Mutating a minibinder against dTDP-4-dehydrorhamnose 3,5-epimerase

The target is dTDP-4-dehydrorhamnose 3,5-epimerase from Acetobacteraceae.

Target sequence: MLFRQAEISGARTITLPRHHDERGSFGRIFDRERFADNGISCNFVQASISRTSYAGTLRGLHFQRFPHAEAKLVHCLRGEMYDVICDLRPDSPTYLKHQSFYLNCSDNEMIFIPPGCAHGFMTLSDDVEVLYAMSDIYAPDHAMGLRFDDPVLGISWPRPVAHISTRDLEWPKYKDSKHHDRIK

Starting binder sequence: MKIEVRDDELFFKADPEEALKVIRMLREQAKRHGARIIFFDGSNGRYRVKSDASKEKLEEILRE

A model of the two together, with the target as the first chain:
């Protein structure tokens, strides 16, 4: 595993080695000791796979507020996607910055997202599968979000949005939410 | 389309449909030259791309 510091403070990109033979490939996506050696000591307590049928589908931006703030691992298992993280931690040197990643299932790349960051992605192909691991349980009363097109963030998406849920269209703009939505 | 090289980074401006074409092209060309794209980062229609390649390698990648 090769860990690279991302520009969002505490975030990482992780290159995952794969062992190939005539049957296919095998590779480890999580190794507690290798993660701890690289400063990632959180426990991942839930894992999920999402399937998204259509290119141009946007999910996000999502986070959980205190006390259910969560770190995430994000790995594209199928297709290609544009992944975005936004730093919402007021004490971070990268507060209100965002960073984007092109994730293709053939590149064997994974993203580590620290707690207090919002996450979203846009599918760039049909039939995208994403593996997630989270350091906290899903807590619906603490599930929060921000608009994908929030002018404070200024995120550029590399194609027009074709599909987005009503829930993700209804998130408040950052300016309007800062008095009622605290990230700890 | 004009793509600038600065150290281990590439910079370009693009509308959404053009941006995806450039992102895909840069990824494929980097792979052909044994390089990895670490991230693409888009803000206000401007993209910054970080690679593990040297400036000289990036300039070589762009010539194709």
């Amino acid at each position: 595993m090769l860990f690279r510091q991302a520009e969002i403070s505490g975030a990482r990109t992780i290159t995952l080695p794969r062992h190939h033979d005539e049957r296919g490939s095998f590779g480890r996506i999580f190794d507690r000791e290798r993660f701890a050696d690289n400063g990632i000591s959180c426990n991942f307590v839930q894992a999920s796979i999402s399937r998204t049928s259509y290119a141009g589908t946007l999910r996000g931006l999502h986070f959980q507020r205190f006390p259910h703030a969560e770190a995430k691992l994000v790995h594209c298992l199928r297709g290609e996607m544009y992944d975005v993280i936004c730093d919402l931690r007021p004490d971070s040197p990268t507060y209100l910055k965002h960073q984007s990643f092109y994730l293709n299932c053939s590149d064997n790349e994974m993203i580590f997202i620290p707690p207090g960051c919002a996450h979203g992605f846009m599918t760039l192909s049909d039939d995208v599968e994403v593996l997630y691991a989270m350091s906290d349980i899903y807590a619906p009363d603490h599930a929060m979000g921000l608009r994908f097109d929030d002018p404070v963030l200024g995120i550029s998406w590399p194609r027009p949005v074709a599909h987005i849920s009503t829930r993700d269209l209804e998130w408040p703009k950052y300016k309007d939410s800062k008095h009622h939505d605290r990230i700890k | 389309m004009k793509i600038e090289v600065r150290d281990d980074e590439l910079f370009f401006k693009a509308d959404p449909e053009e941006a995806l074409k450039v992102i895909r092209m840069l990824r494929e060309q980097a792979k052909r030259h044994g390089a990895r794209i670490i991230f693409f980062d888009g803000s206000n229609g401007r993209y910054r791309v970080k690679s593990d390649a040297s400036k000289e390698k990036l300039e070589e990648i762009l010539r194709e």

The structures and binding effects described here are a prediction model's informed guesses, and none of them was measured.

1. The first mutant combined R27N, in the binder's first helix, with D41K, in its third strand, and came out far behind the starting design in the prediction. Arg27 had rested against the target's Asn104 and formed a salt bridge with Asp107, while Asp41 only grazed the target's Gln99. The mutant could not be placed reliably on the target. A short, neutral asparagine cannot keep a salt bridge, which may have mattered, but the charge reversal at position 41 could also have been responsible.

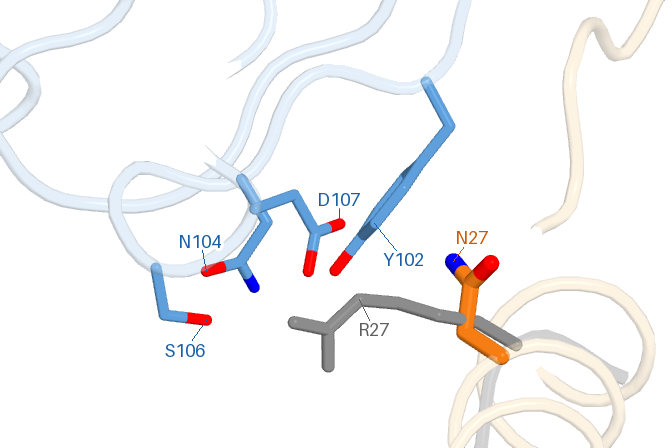
R27N, overlaid on the parent's pose, near the target's Tyr102, Asn104, Ser106 and Asp107, with the old side chain in gray, the new one in orange and target residues in blue. Only one of the repeated predictions is pictured each time, with dashes for its possible hydrogen bonds; the text goes by what most predictions agree on, which may be fewer bonds.

2. S43V and V49I, in the binder's third and fourth strands, were together computed to be unfavorable. Ser43 had lightly brushed the target's His98, whereas Val43 leaned on Glu7 and Gln99. Position 49 had no lasting contact with either side chain. Putting a nonpolar group against two polar target residues may have been a poor exchange, though the bulkier Ile49 could also have disturbed the binder's own packing.

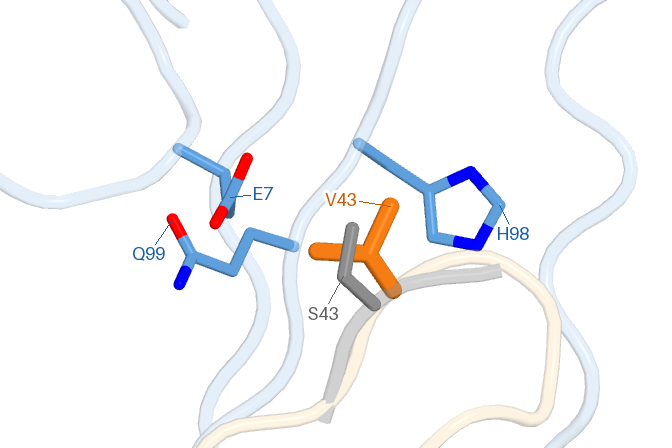
S43V with the target's Glu7, His98 and Gln99, the parent overlaid on the mutant's pose.

3. F39L, alone in the third strand, was expected to hurt binding. Phe39 had made no consistent contact with the target, yet with leucine there the model no longer settled on a binding mode. The contacts do not explain this. Possibly the aromatic ring helped to shape the strand or the surface it presented.

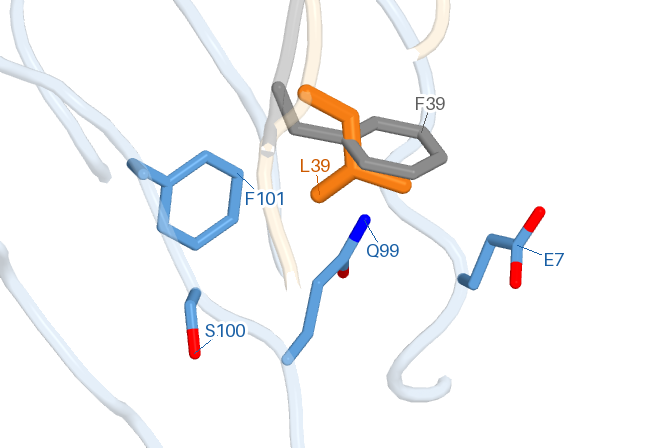
F39L, overlaid on the parent's pose, near the target's Glu7, Gln99, Ser100 and Phe101.

4. The next mutant carried E17Q in the first helix and fell behind the parent in the prediction. Glutamate and glutamine both just reached the target's Pro158, and elsewhere the binder's Asp41 gained a contact with the target's Phe101. The mutation removed a negative charge while keeping almost the same shape, and nothing in the contacts accounts for the setback.

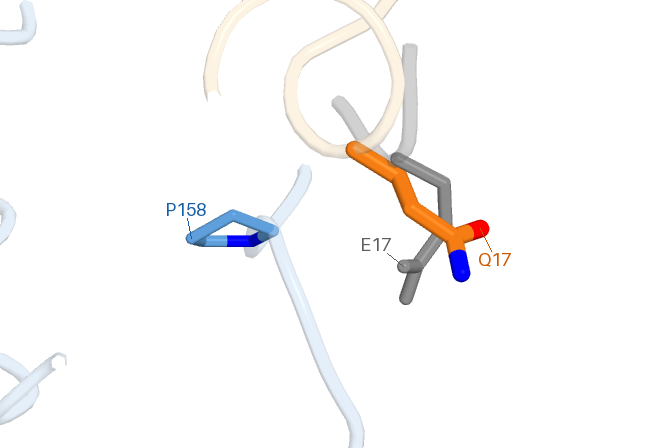
E17Q beside the target's Pro158, the parent overlaid on the mutant's pose.

5. F39S and G42L, both in the third strand, were computed to be strongly unfavorable. In the parent, Phe39 had no regular partner on the target and Gly42 made only glancing contact with the target's Ser100. The mutant had no dependable docked position. Losing the ring at 39 had already gone badly once, and a leucine in place of glycine may have kept the strand from approaching the target, but the two effects could not be separated.

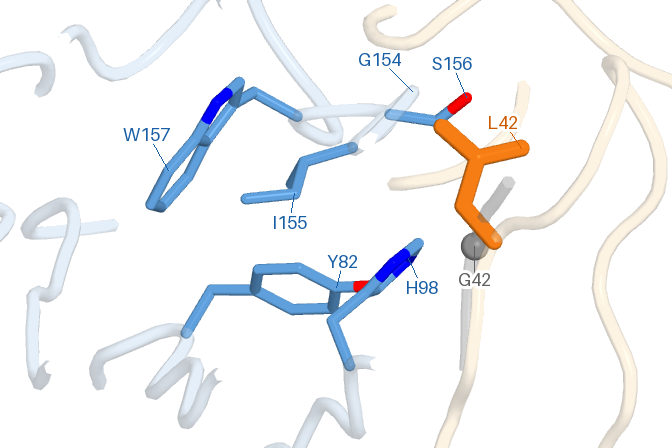
G42L, overlaid on the parent's pose, near the target's Tyr82, His98 and Gly154 to Trp157.

6. Pairing I23V in the first helix with D41L in the third strand was expected to hurt. The smaller Val23 still lay against the target's Tyr102, as Ile23 had. Position 41 traded its faint touch on the target's Gln99 for packing against Phe101, and the binder's Lys50 ended up near the target's Arg4, another positive charge. That repulsion, or thinner coverage of the tyrosine ring, may have outweighed the new hydrophobic contact.

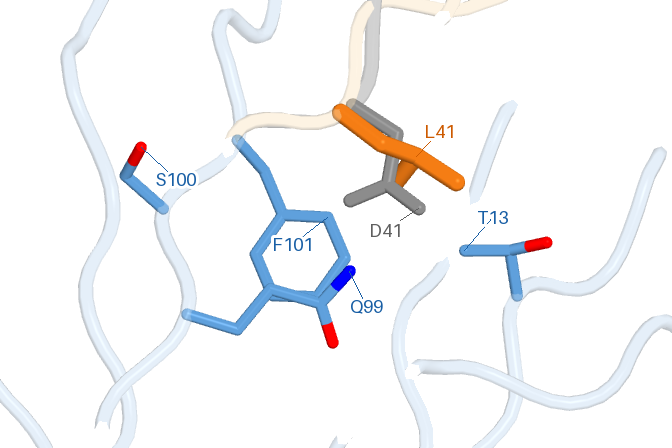
D41L with the target's Thr13, Gln99, Ser100 and Phe101, the parent overlaid on the mutant's pose.

7. With I38V in the third strand and Y47H in the fourth, the mutant came out level with the parent in the prediction. Neither original residue had touched the target consistently. Val38 skimmed the target's Thr15, Asp107 and Glu109, and His47 both packed against Tyr102 and hydrogen bonded to it. The binder's Lys50 again approached the target's Arg4, this time touching it, so gains and costs may have cancelled. The starting design remained the parent.

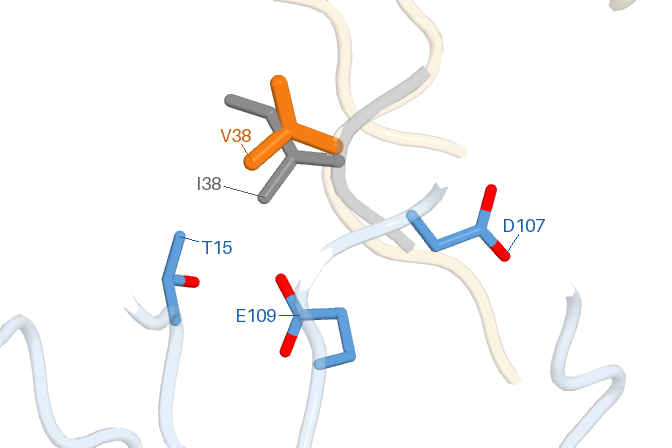
I38V with the target's Thr15, Asp107 and Glu109, the parent overlaid on the mutant's pose.

8. L20N, a single mutation in the first helix, left the mutant far behind in the prediction. Leu20 had sat against the target's Leu124 and Pro158, and with asparagine no convincing complex emerged. Those two target residues offer a nonpolar surface, where an amide would give up water without finding good hydrogen bond partners. The leucine was therefore probably a hydrophobic anchor for the helix.

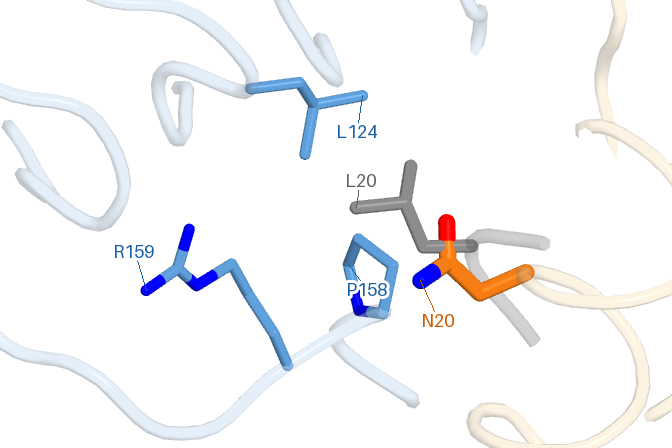
L20N near the target's Leu124, Pro158 and Arg159.

9. N44R, in the loop between the third and fourth strands, was computed to be favorable. Asn44 had held nothing on the target for long. Arg44 hydrogen bonded to the backbone of the target's Pro151 and Val152 and lay against Gly154, while its own backbone bonded to the backbone of Gly154 and to Ser156. The binder's Asp41 also settled onto the target's Gln99, although the binder's Arg36 came near the like-charged Arg4 of the target. Arginine is long and carries several hydrogen bond donors, which suits the exposed carbonyls of a loop and probably explains the gain. This mutant became the parent.

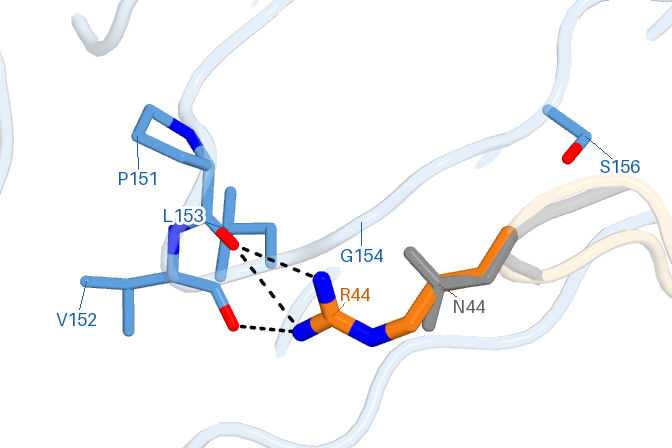
N44R with the target's Pro151, Val152, Leu153, Gly154 and Ser156.

10. I23M in the first helix, together with D41T in the third strand, came out ahead in the prediction. Ile23 by then contacted the target's Tyr102 and Pro158, and the longer, more flexible Met23 kept both and reached Tyr82 as well. Asp41 had touched the target's Gln99 and hydrogen bonded to both the side chain and backbone of Ser100. Thr41 kept the bond to the backbone and packed against both residues. Next door, the binder's Phe40 gained a backbone hydrogen bond with the backbone of the target's Ser100. Threonine favors strands and may have helped the two strands pair, but methionine's reach is an equally plausible explanation. Both mutations were carried forward.

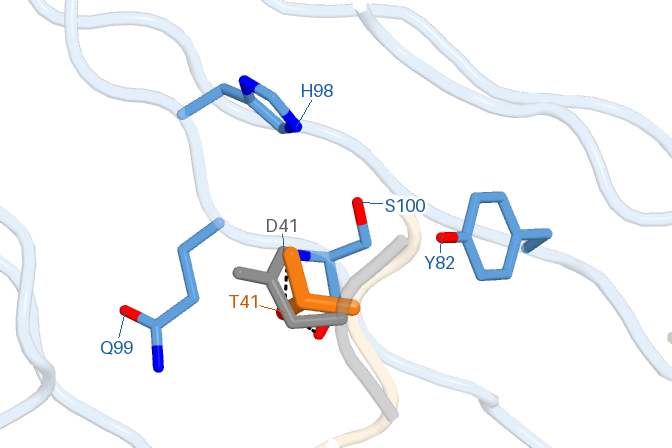
D41T with the target's Tyr82, His98, Gln99 and Ser100.

11. F39L was tried again, now with R48E in the fourth strand, and the pair was expected to hurt badly. In this parent, Phe39 lay against the target's Glu7 and Phe101, and Arg48 formed a salt bridge with Glu7. Leu39 touched Thr13 instead, and Glu48 found no stable partner. The binder shifted, with its Pro16 moving from the target's Arg159 to Tyr102, Ser156 and Trp157, and its Ala19 leaving Pro158. An acid where the target presents a glutamate is a likely cause, though the missing ring may have added to it.

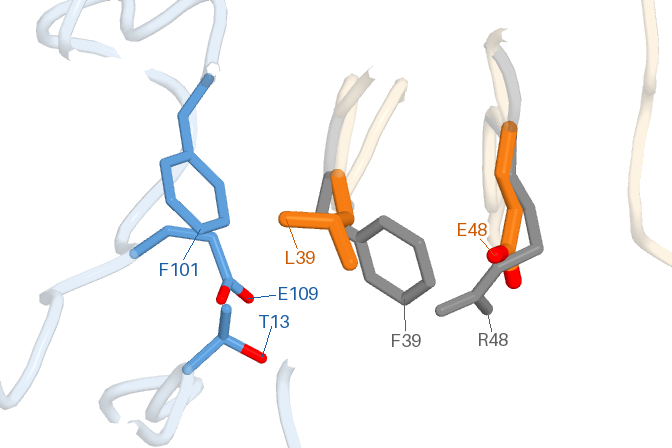
F39L and R48E with the target's Thr13, Phe101 and Glu109, the parent overlaid on the mutant's pose.

12. On its own, R48S in the fourth strand was computed to be highly unfavorable. The salt bridge to the target's Glu7 disappeared, and Ser48 made no lasting contact in its place. The binder's Thr41 also lost its packing on the target's Gln99, and Gly42 lost its backbone hydrogen bond to the target's Tyr82. Since even a neutral replacement did this much, Arg48 seems to have helped hold the sheet against the target.

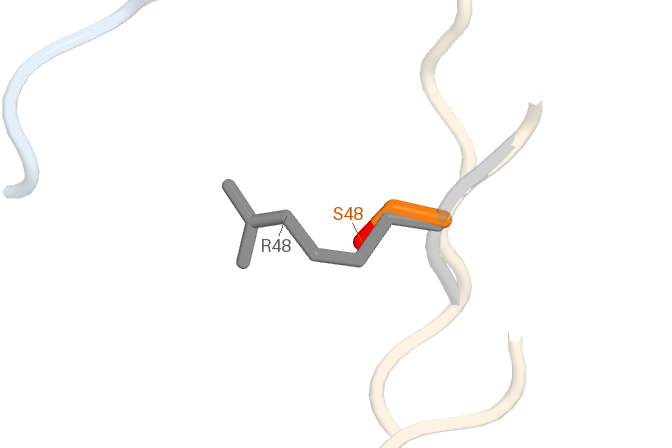
R48S, the parent overlaid on the mutant's pose, with no target residue near enough to be drawn.

13. A mutant with F40Q in the third strand and R44V in the following loop finished well behind the parent in the prediction. The backbone of Phe40 had bonded to the target's Tyr82 and to the backbone of Ser100, whereas Gln40 paired with the backbone of Tyr102, two residues along. Val44 kept none of the arginine's contacts with the target loop from Pro151 to Ser156. The whole binder moved, bringing its Leu20 onto the target's Tyr102. Valine's side chain has no hydrogen bond donors, so the loop probably lost its tether, but the altered strand pairing may have been costly too.

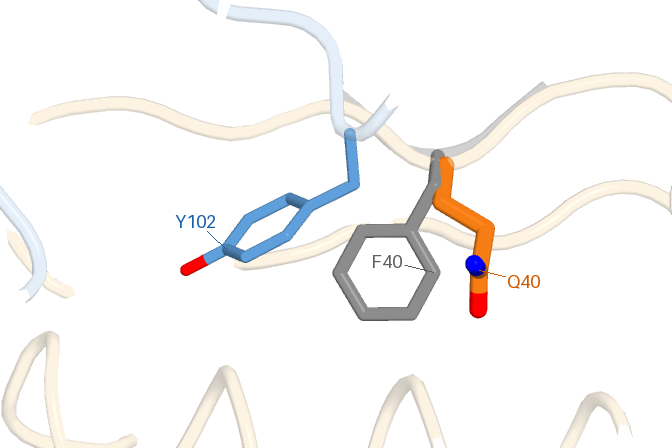
F40Q beside the target's Tyr102, the parent overlaid on the mutant's pose.

14. R27H in the first helix and Y47W in the fourth strand were together expected to help. Arg27 had packed against the target's Tyr102 and Asn104, with a hydrogen bond to Ser106 and a salt bridge to Asp107. His27 kept that packing and both touched and hydrogen bonded to Asp107, while the binder's Lys31 took over the bond to Ser106. Tyr47 had contacted only the target's Ser156, but the larger Trp47 also covered Tyr82, Trp157 and Pro158, a patch whose rings suit an indole. The binder's Pro16 gained contact with the target's Pro158 as Ala19 and Leu20 each lost an interaction with it. The added buried surface is a plausible source of the gain, although neither mutation was tested alone. Both went into the new parent.

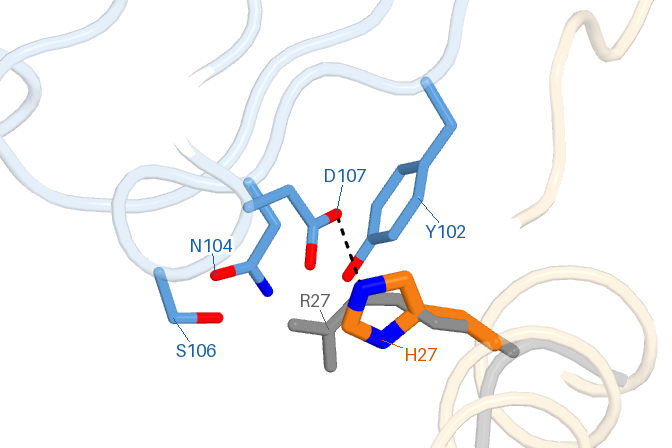
R27H with the target's Tyr102, Asn104, Ser106 and Asp107.

15. Combining the reversion H27R in the first helix with A53V, in a loop after the fourth strand, was computed to be unfavorable. Arg27 recovered its salt bridge to the target's Asp107 and its hydrogen bond to Ser106, but the binder's Lys31 lost its own bond to that serine. The binder's Pro16 left the target's Pro158 and Phe40 lost its backbone pairing with Ser100, though Leu20 and Phe40 picked up other contacts. Position 53 stayed clear of the target throughout. This suggests that the compact histidine fitted better here than arginine, although an effect of Val53 on the fold cannot be excluded.

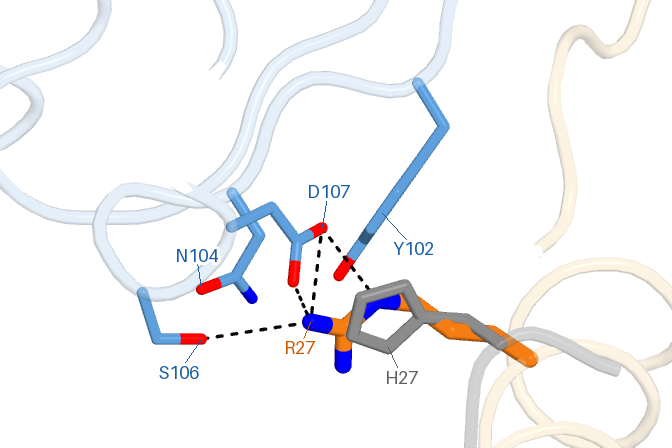
H27R with the target's Tyr102, Asn104, Ser106 and Asp107.

16. R6K and F11L, in the first and second strands, made no real difference in the prediction. Neither position engaged the target before or after, and the only contact gained was between the binder's Phe40 and the target's Tyr102. Both mutations kept the general character of the side chain, which was apparently enough away from the interface. The parent was retained.

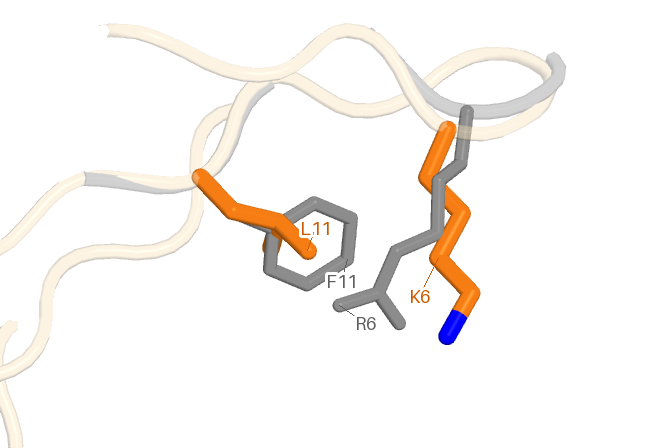
R6K and F11L, with no target residue near enough to be drawn.

The best design overall was mutant 14, which carried I23M, R27H, D41T, N44R and Y47W. It came out far ahead of the starting design in the prediction, with a confidently modelled interface.

Final binder sequence: MKIEVRDDELFFKADPEEALKVMRMLHEQAKRHGARIIFFTGSRGRWRVKSDASKEKLEEILRE

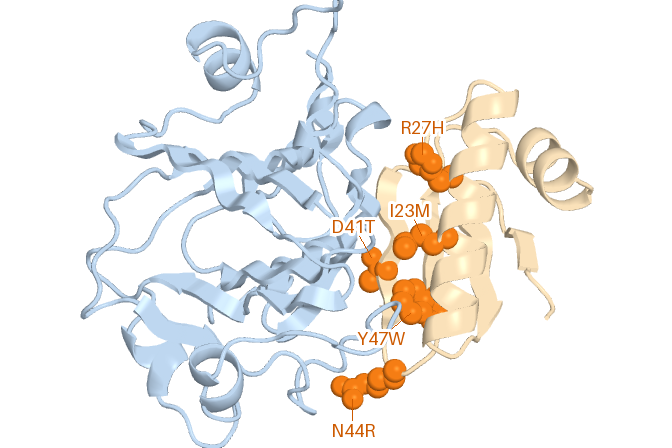
The final complex, with the target in pale blue, the binder in pale orange and the side chains that differ from the start as orange spheres.

For this target, the predictions favor a binder that covers the nonpolar patch around the target's Tyr82, Tyr102, Leu124 and Pro158 with hydrophobic side chains. Leucine at binder position 20 has the clearest support, while methionine at 23 and tryptophan at 47 each arrived as half of a favorable pair. On the polar side of the helix, the modelled interface has the binder's Arg24 facing the target's Glu80, and His27 and Lys31 engaging the target around Ser106 and Asp107.

Along the binder's sheet, the predictions favor an aromatic ring at 39, backbone pairing between position 40 and the target's Ser100, and small residues such as threonine and glycine at 41 and 42. They also favor two arginines, one at 44 to reach the backbone of the target's Pro151 and Val152, and one at 48 to pair with the target's Glu7. The changes to avoid, on the same computed evidence, are a polar residue at 20, a smaller side chain at 39 and the loss of either arginine, with bulk at 41 to 43 also suspect.